A leucine on a surface loop stood out at this site on Acinetobacter uracil-DNA glycosylase, a DNA repair enzyme: all three helices of the starting 72-residue minibinder touched it. Every structure and binding outcome below was computed, not measured.

Target: MNINNELKSIYEAVWDNLLKDLYAFEDANEYTAPLLLKFPDDYFKSENKRIMFFGQETRGWQNKIDNELPSIEKIMNVYQRYFIENNMKYRDQKTKKMISRSSFRSGIVNLRGGLKKRNLSIDLIWNNINKIGRHGEKVGVNSRVREIEFEKFNVIPQEIELLKPNFLIFFTGPYRDKEILNKFPNLTIEKHLKFSSKELVLVKNAEGEIVGLRTYHPNYLKGFYSMLEPHCLDIITEVLK

Starting binder: DDDDDDLKIKKRVLIMEKLISELDNTDDPGKKKKLKKKILKKYKEFGFDKPFPDDDGYDEAKAAMKKIMKDD

In silico complex, binder last:
């Protein structure tokens, strides 16, 4: 099975309808291309458990929504280059070294290291709850663009069906809980007994099984590493052992 | 190589967590004022006030700093 051909087919099925609505929108050229996934051909041949990690949206993703939007395949190639080949790093123009200043990456790396110490080797799948970002904006896209994405480009359920992650982690804080429940109507969230519903919730399927968690972004300066992450490790270990 | 950058970033977040916890446990207004200045200095020194192309946590950290620096 060619995972990338299946991914491309998922995106192709909805692409023209997405662009039609976005191009009718006045400020379309201020928005990024959607986050489209791509993996090396042998990426999913391992016996490792798979964890899909969600950020909120990609800020500064290079391609714009305009008349010159690259092909689906070219946008997918940017994902593989950045996430897989460059290990979520970029070239520092002064030193020419590959570096990262991303707290999101550091949180994922630290969590993977913590799981490895617990004898869990995992394969990572990066995603965002919102596929379309906005150039030059630090806050996400406006509500109309998010509505268009949900109505015309709600591809994440199909990505999950294809890629079959064993566990979902949302580093999205409480601010995107409504979007999670809208995009995954068969999932529920339940407050963790030790933390507030803002800090840590369990994500459960229709059968009541824990299939994920939602917590703050690793840049949460009020206790992500000291308070939240150790419990995230416990939950993941219990579910995936 | 990968671990060096990520360990530095985690360590910076942990330093901020400890300082913010100390501020939350401090009642003296003069000590609070000194701690707020130190927290703001470290926040800028560590680069938490700067956006990254692929990091959506910038606004969350900025919102927390606004709460911390708000006068009574």

That leucine was the target's Leu221. All swaps were made in the binder, and the contact partners named belong to the target.

## Trial 1

Alanine 61 to leucine changed a helix 3 residue that rested against Leu221. Predicted binding was stronger, and the swap was kept. Leu61 reached both Asn219 and Leu221, probably covering more of that loop than a methyl group could.

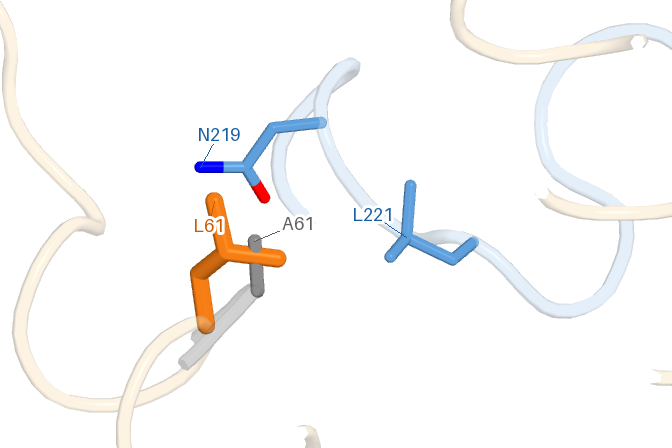
Alanine 61 to leucine beside Asn219 and Leu221, with the old side chain gray, the new one orange and target residues blue. These views use one predicted model apiece and draw its polar contacts as dashes; some don't hold up in repeat predictions, and the text doesn't count them.

## Trial 2

Aspartate 59 to leucine, also in helix 3, replaced a salt-bridge partner of Arg59. The variant became the running best, with stronger predicted binding. Leu59 lay against Val139, suggesting that nonpolar contact served better here than the ion pair.

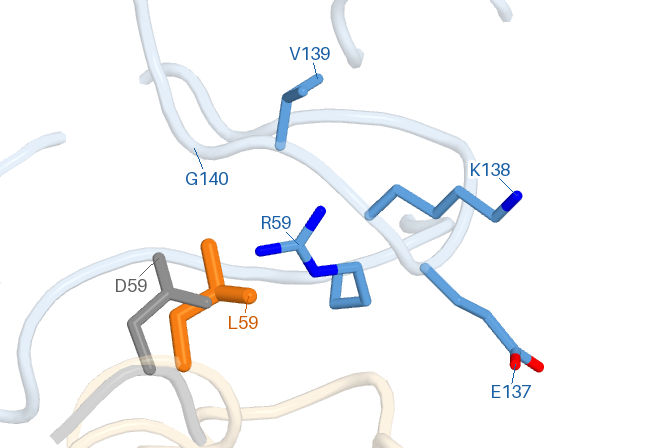
Aspartate 59 to leucine near the target's Arg59, Lys138 and Val139.

## Trial 3

Lysine 10 to arginine altered a helix 1 residue lying against Asn110 and Tyr225. Predicted binding was essentially unchanged, so the running best stood. Arg10 added a hydrogen bond to Asn110 and a salt bridge to Glu229, without evident benefit.

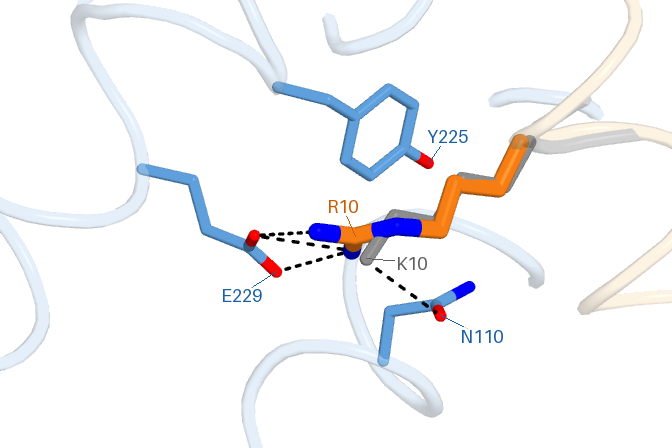
Lysine 10 to arginine with Asn110, Tyr225 and Glu229.

## Trial 4

This trial combined aspartate 2 to valine, glutamate 17 to glutamine and phenylalanine 52 to leucine. In helix 1, Asp2 had bonded to Asn87 and Arg105, while Glu17 touched Leu221 through Gly223 and hydrogen-bonded to Ser226. Phe52, in a loop, had touched Tyr90, Arg101 and Ser102.

Predicted binding weakened, and the set was dropped. Val2 met Val109 and Asn110 instead, Gln17 lost the Ser226 bond, and Leu52 kept only Arg101. Any of these changes could have contributed.

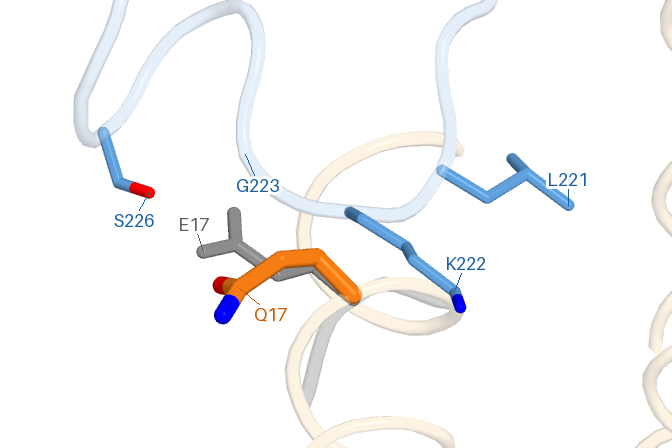
Glutamate 17 to glutamine with Leu221, Lys222, Gly223 and Ser226.

## Trial 5

Tyrosine 43 to histidine changed a helix 2 residue with no persistent target contact in the running best. Much weaker predicted binding ruled it out. His43 had no such contact either, so direct interactions did not explain the drop; the tyrosine may have supported the binder's fold.

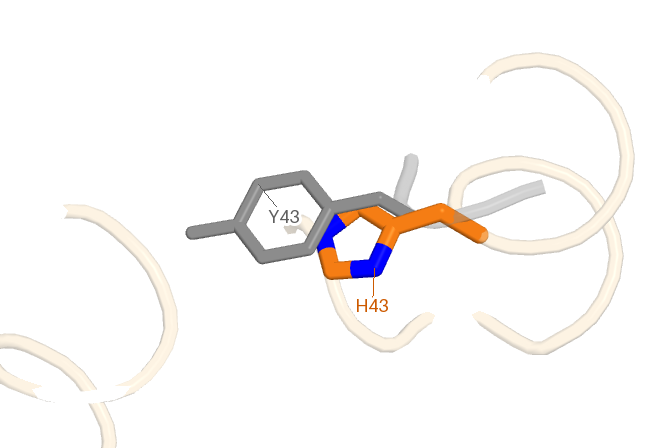
Tyrosine 43 to histidine, with no target residue near enough to draw.

## Trial 6

Lysine 10 to arginine was paired with phenylalanine 52 to tryptophan and glutamate 60 to asparagine. Lys10 had touched Asn110 and Tyr225, and Phe52 had touched Tyr90, Arg101 and Ser102. Glu60, in helix 3, had formed a salt bridge with Arg176.

Together they strengthened predicted binding and were carried forward. Trp52 extended the packing to Ile99 and Ser100 and hydrogen-bonded to Tyr82, plausibly through its indole NH. Asn60 bonded to Gln56, and Arg10 repeated its trial 3 contacts. Since Arg10 alone had been neutral, the gain probably involved the other swaps, which were not separated.

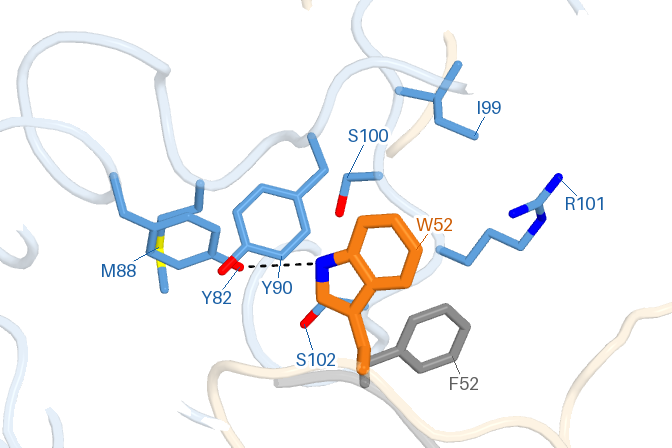
Phenylalanine 52 to tryptophan among Tyr82, Tyr90 and Ile99 through Ser102.

## Trial 7

The swaps were tryptophan 52 to valine, aspartate 56 to glycine and alanine 63 to asparagine. Trp52 had spanned Tyr82, Tyr90 and Ile99 through Ser102. In helix 3, Asp56 had bonded to Gln56, Glu57 and Arg59, while Ala63 had no lasting contact.

Predicted binding fell sharply, and none was kept. The binder shifted: Val52 reached only Arg101 and Ser102, Gly56 made just a backbone bond to Gln56, and Asn63 found no partner. Losing the ring and the salt bridge may both have mattered.

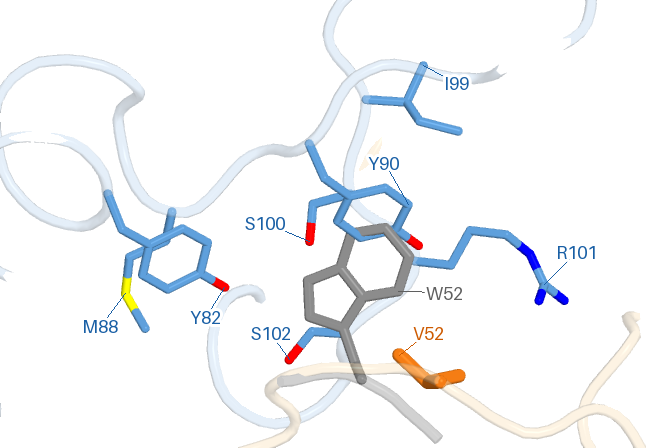
Tryptophan 52 to valine near Tyr82, Tyr90, Arg101 and Ser102.

## Trial 8

Aspartate 54 to lysine and aspartate 55 to lysine reversed two loop charges. Asp54 had hydrogen-bonded to Tyr82, Ser102 and Asn128 amid Met88, Phe104 and Trp126. Asp55 had bonded to His217 and the Gln56 backbone and touched Phe104.

The pair was rejected, with far weaker predicted binding. In a shifted pose, Lys54 only grazed Glu137 and Lys55 lay against Arg59. Long cations probably could not replace short hydrogen-bond acceptors in a site that normally receives DNA.

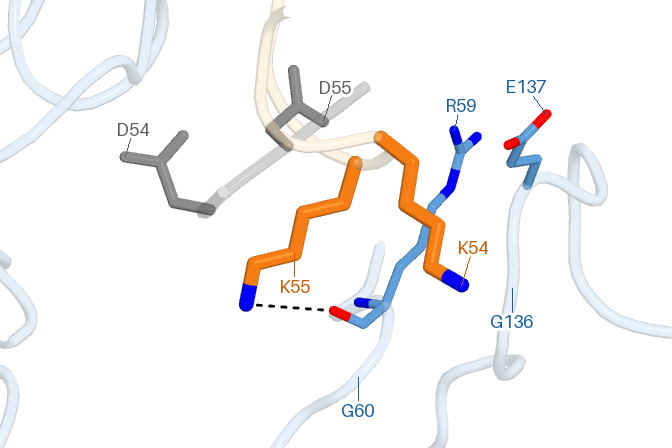
Aspartates 54 and 55 to lysine near Arg59 and Glu137, with the old binder overlaid on the new pose.

## Trial 9

Glutamate 17 to leucine replaced a residue that touched Leu221 and Lys222 and hydrogen-bonded to Ser226 and the Gly223 backbone. Predicted binding was much weaker, and the swap was discarded. The variant could not be placed reliably, perhaps because leucine offered that loop no hydrogen-bond acceptor.

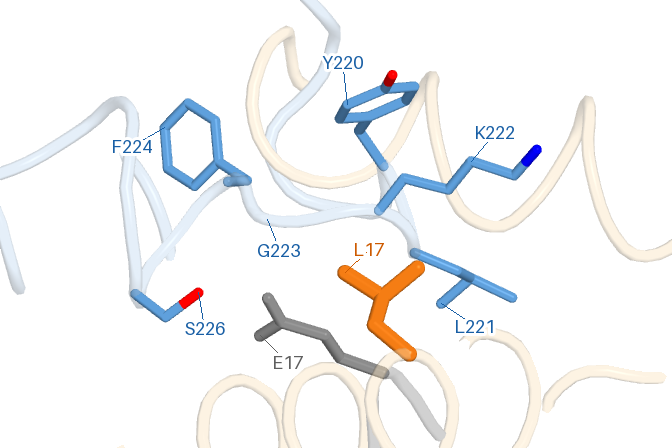
Glutamate 17 to leucine, overlaid on the earlier pose, near Leu221, Gly223 and Ser226.

## Trial 10

Proline 51 to serine came with leucine 61 to alanine and lysine 62 to valine. Pro51, in the loop, had touched Arg59 and Glu137, Leu61 had covered Asn219 and Leu221, and Lys62, in helix 3, had brushed Lys138.

Predicted binding held about level, leaving the running best in place. Ser51 kept Arg59, Ala61 grazed Asn219, and Val62 had no stable partner. The benefit of Leu61 therefore seemed to depend on context, or was offset by the other swaps.

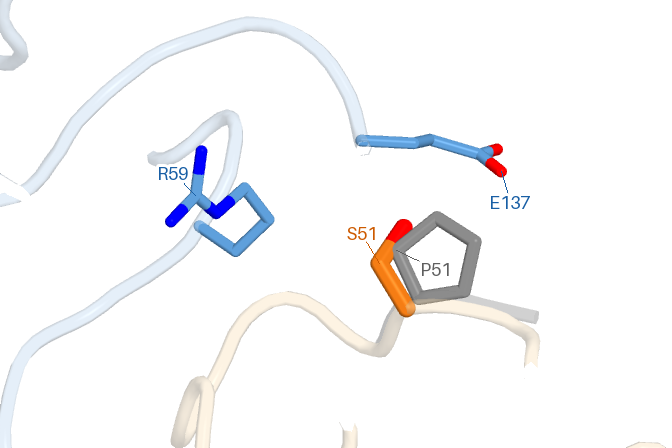
Proline 51 to serine with Arg59 and Glu137.

## Trial 11

Leucine 14 to lysine changed a helix 1 neighbor of Tyr225. It made little difference to predicted binding and was not adopted. Lys14 still touched Tyr225, its aliphatic stem presumably standing in for leucine.

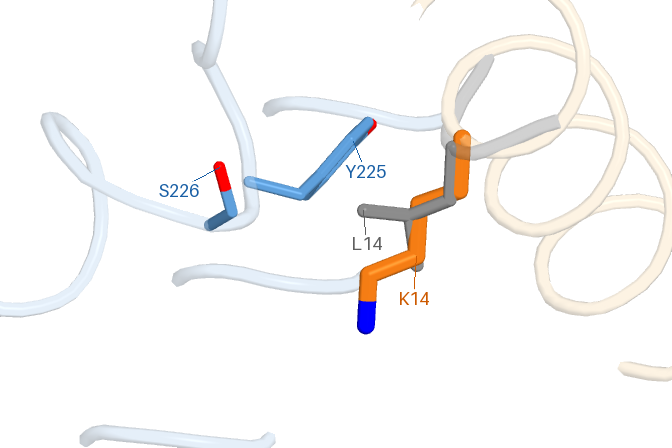
Leucine 14 to lysine with Tyr225 and Ser226.

## Trial 12

Aspartate 55 to tyrosine replaced the loop's partner for Gln56, Phe104 and His217. Predicted binding was far weaker, so aspartate stayed. Tyr55 lost all three contacts and lay against Arg59, as lysine had, suggesting that this spot required a small acceptor.

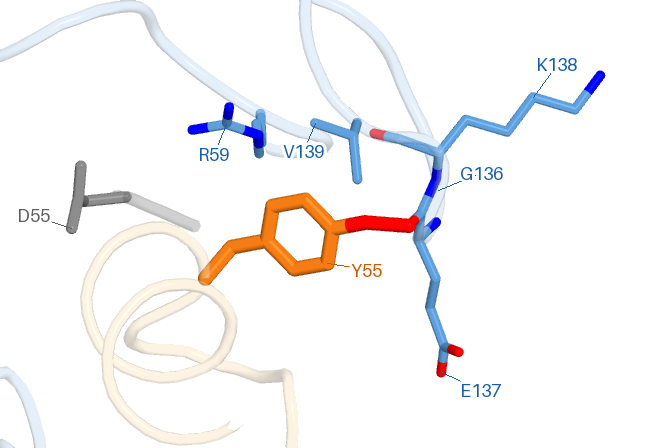
Aspartate 55 to tyrosine near Arg59, Glu137 and Lys138, with the old binder overlaid on the new pose.

## Trial 13

Tyrosine 58 to arginine altered a helix 3 residue that packed against, and hydrogen-bonded to, Arg59 and Glu137. With weaker predicted binding, it was set aside. Arg58 lost those interactions and sat close to the target's Arg59, where like charges probably repelled.

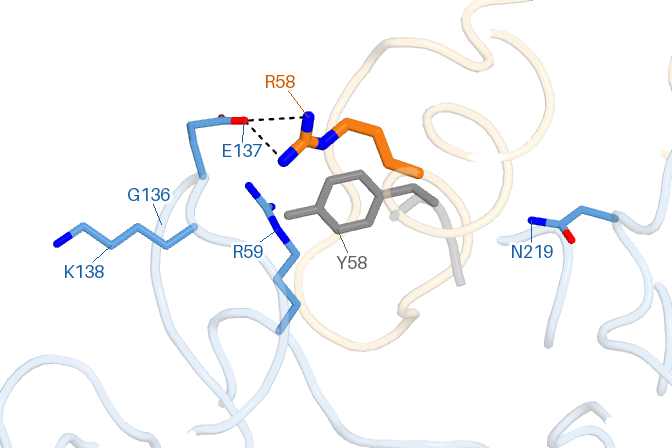
Tyrosine 58 to arginine with Arg59 and Glu137.

## Trial 14

Tyrosine 58 to histidine was combined with lysine 62 to valine. Tyr58 had engaged Arg59 and Glu137, and Lys62 had skimmed Lys138.

Predicted binding grew stronger, and both swaps entered the running best. His58 retained the Arg59 packing and the bond to the Glu137 backbone, while Val62 made no regular contact. The binder's Lys50 and Asp5 gained salt bridges to Glu137 and Lys89, respectively. A compact ring and less positive charge near Lys138 may have helped, but neither swap was isolated.

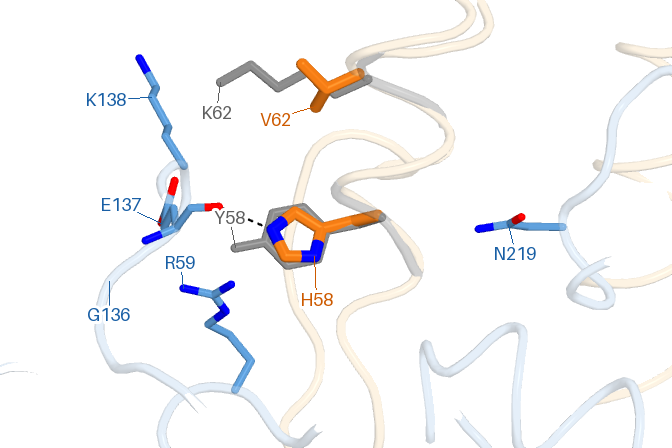
Tyrosine 58 to histidine with Arg59, Glu137 and Lys138.

## Trial 15

Glutamate 17 to proline replaced a residue touching Leu221 and hydrogen-bonded to Ser226. The swap left predicted binding much weaker and was not kept. Pro17 touched Leu221 through Gly223 but, like glutamine earlier, lacked the Ser226 bond. Proline may also have distorted helix 1.

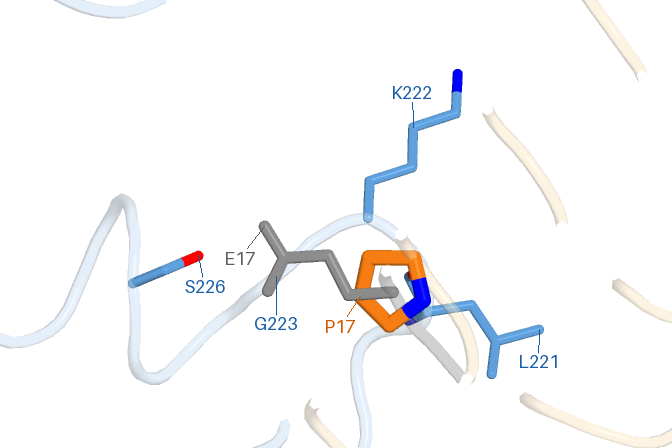
Glutamate 17 to proline with Leu221, Lys222, Gly223 and Ser226.

## What the predictions favored

The best design came from trial 14, with a confidently modelled interface and far stronger predicted binding than the start. It carried Arg10, Trp52, His58, Leu59, Asn60, Leu61 and Val62.

Final binder: DDDDDDLKIRKRVLIMEKLISELDNTDDPGKKKKLKKKILKKYKEFGFDKPWPDDDGHLNLVAAMKKIMKDD

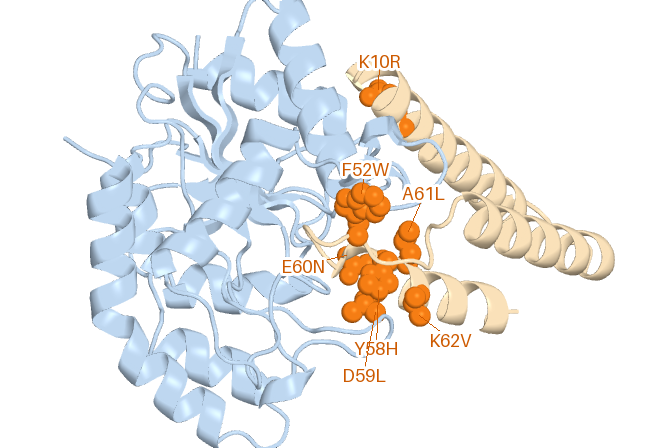
The final complex, with the target pale blue, the binder pale orange and side chains changed from the start as orange spheres.

The predictions favored short acidic residues at binder positions 54 and 55, bonding to the target's Tyr82, Ser102 and His217, and glutamate at 17, bonding to Ser226. They also favored a large aromatic at 52 against Tyr90 and Ile99 through Ser102, although that evidence came from combined swaps. In helix 3, they preferred a neutral ring at 58, leucine at 59 and, less consistently, leucine at 61 beside Leu221. Binder positions 10 and 14 tolerated the alternatives tried.

The changes to avoid, by these predictions, were lysines in place of the loop aspartates, bulk at 55, arginine at 58, loss of the carboxylate at 17, and histidine in place of the binder's Tyr43.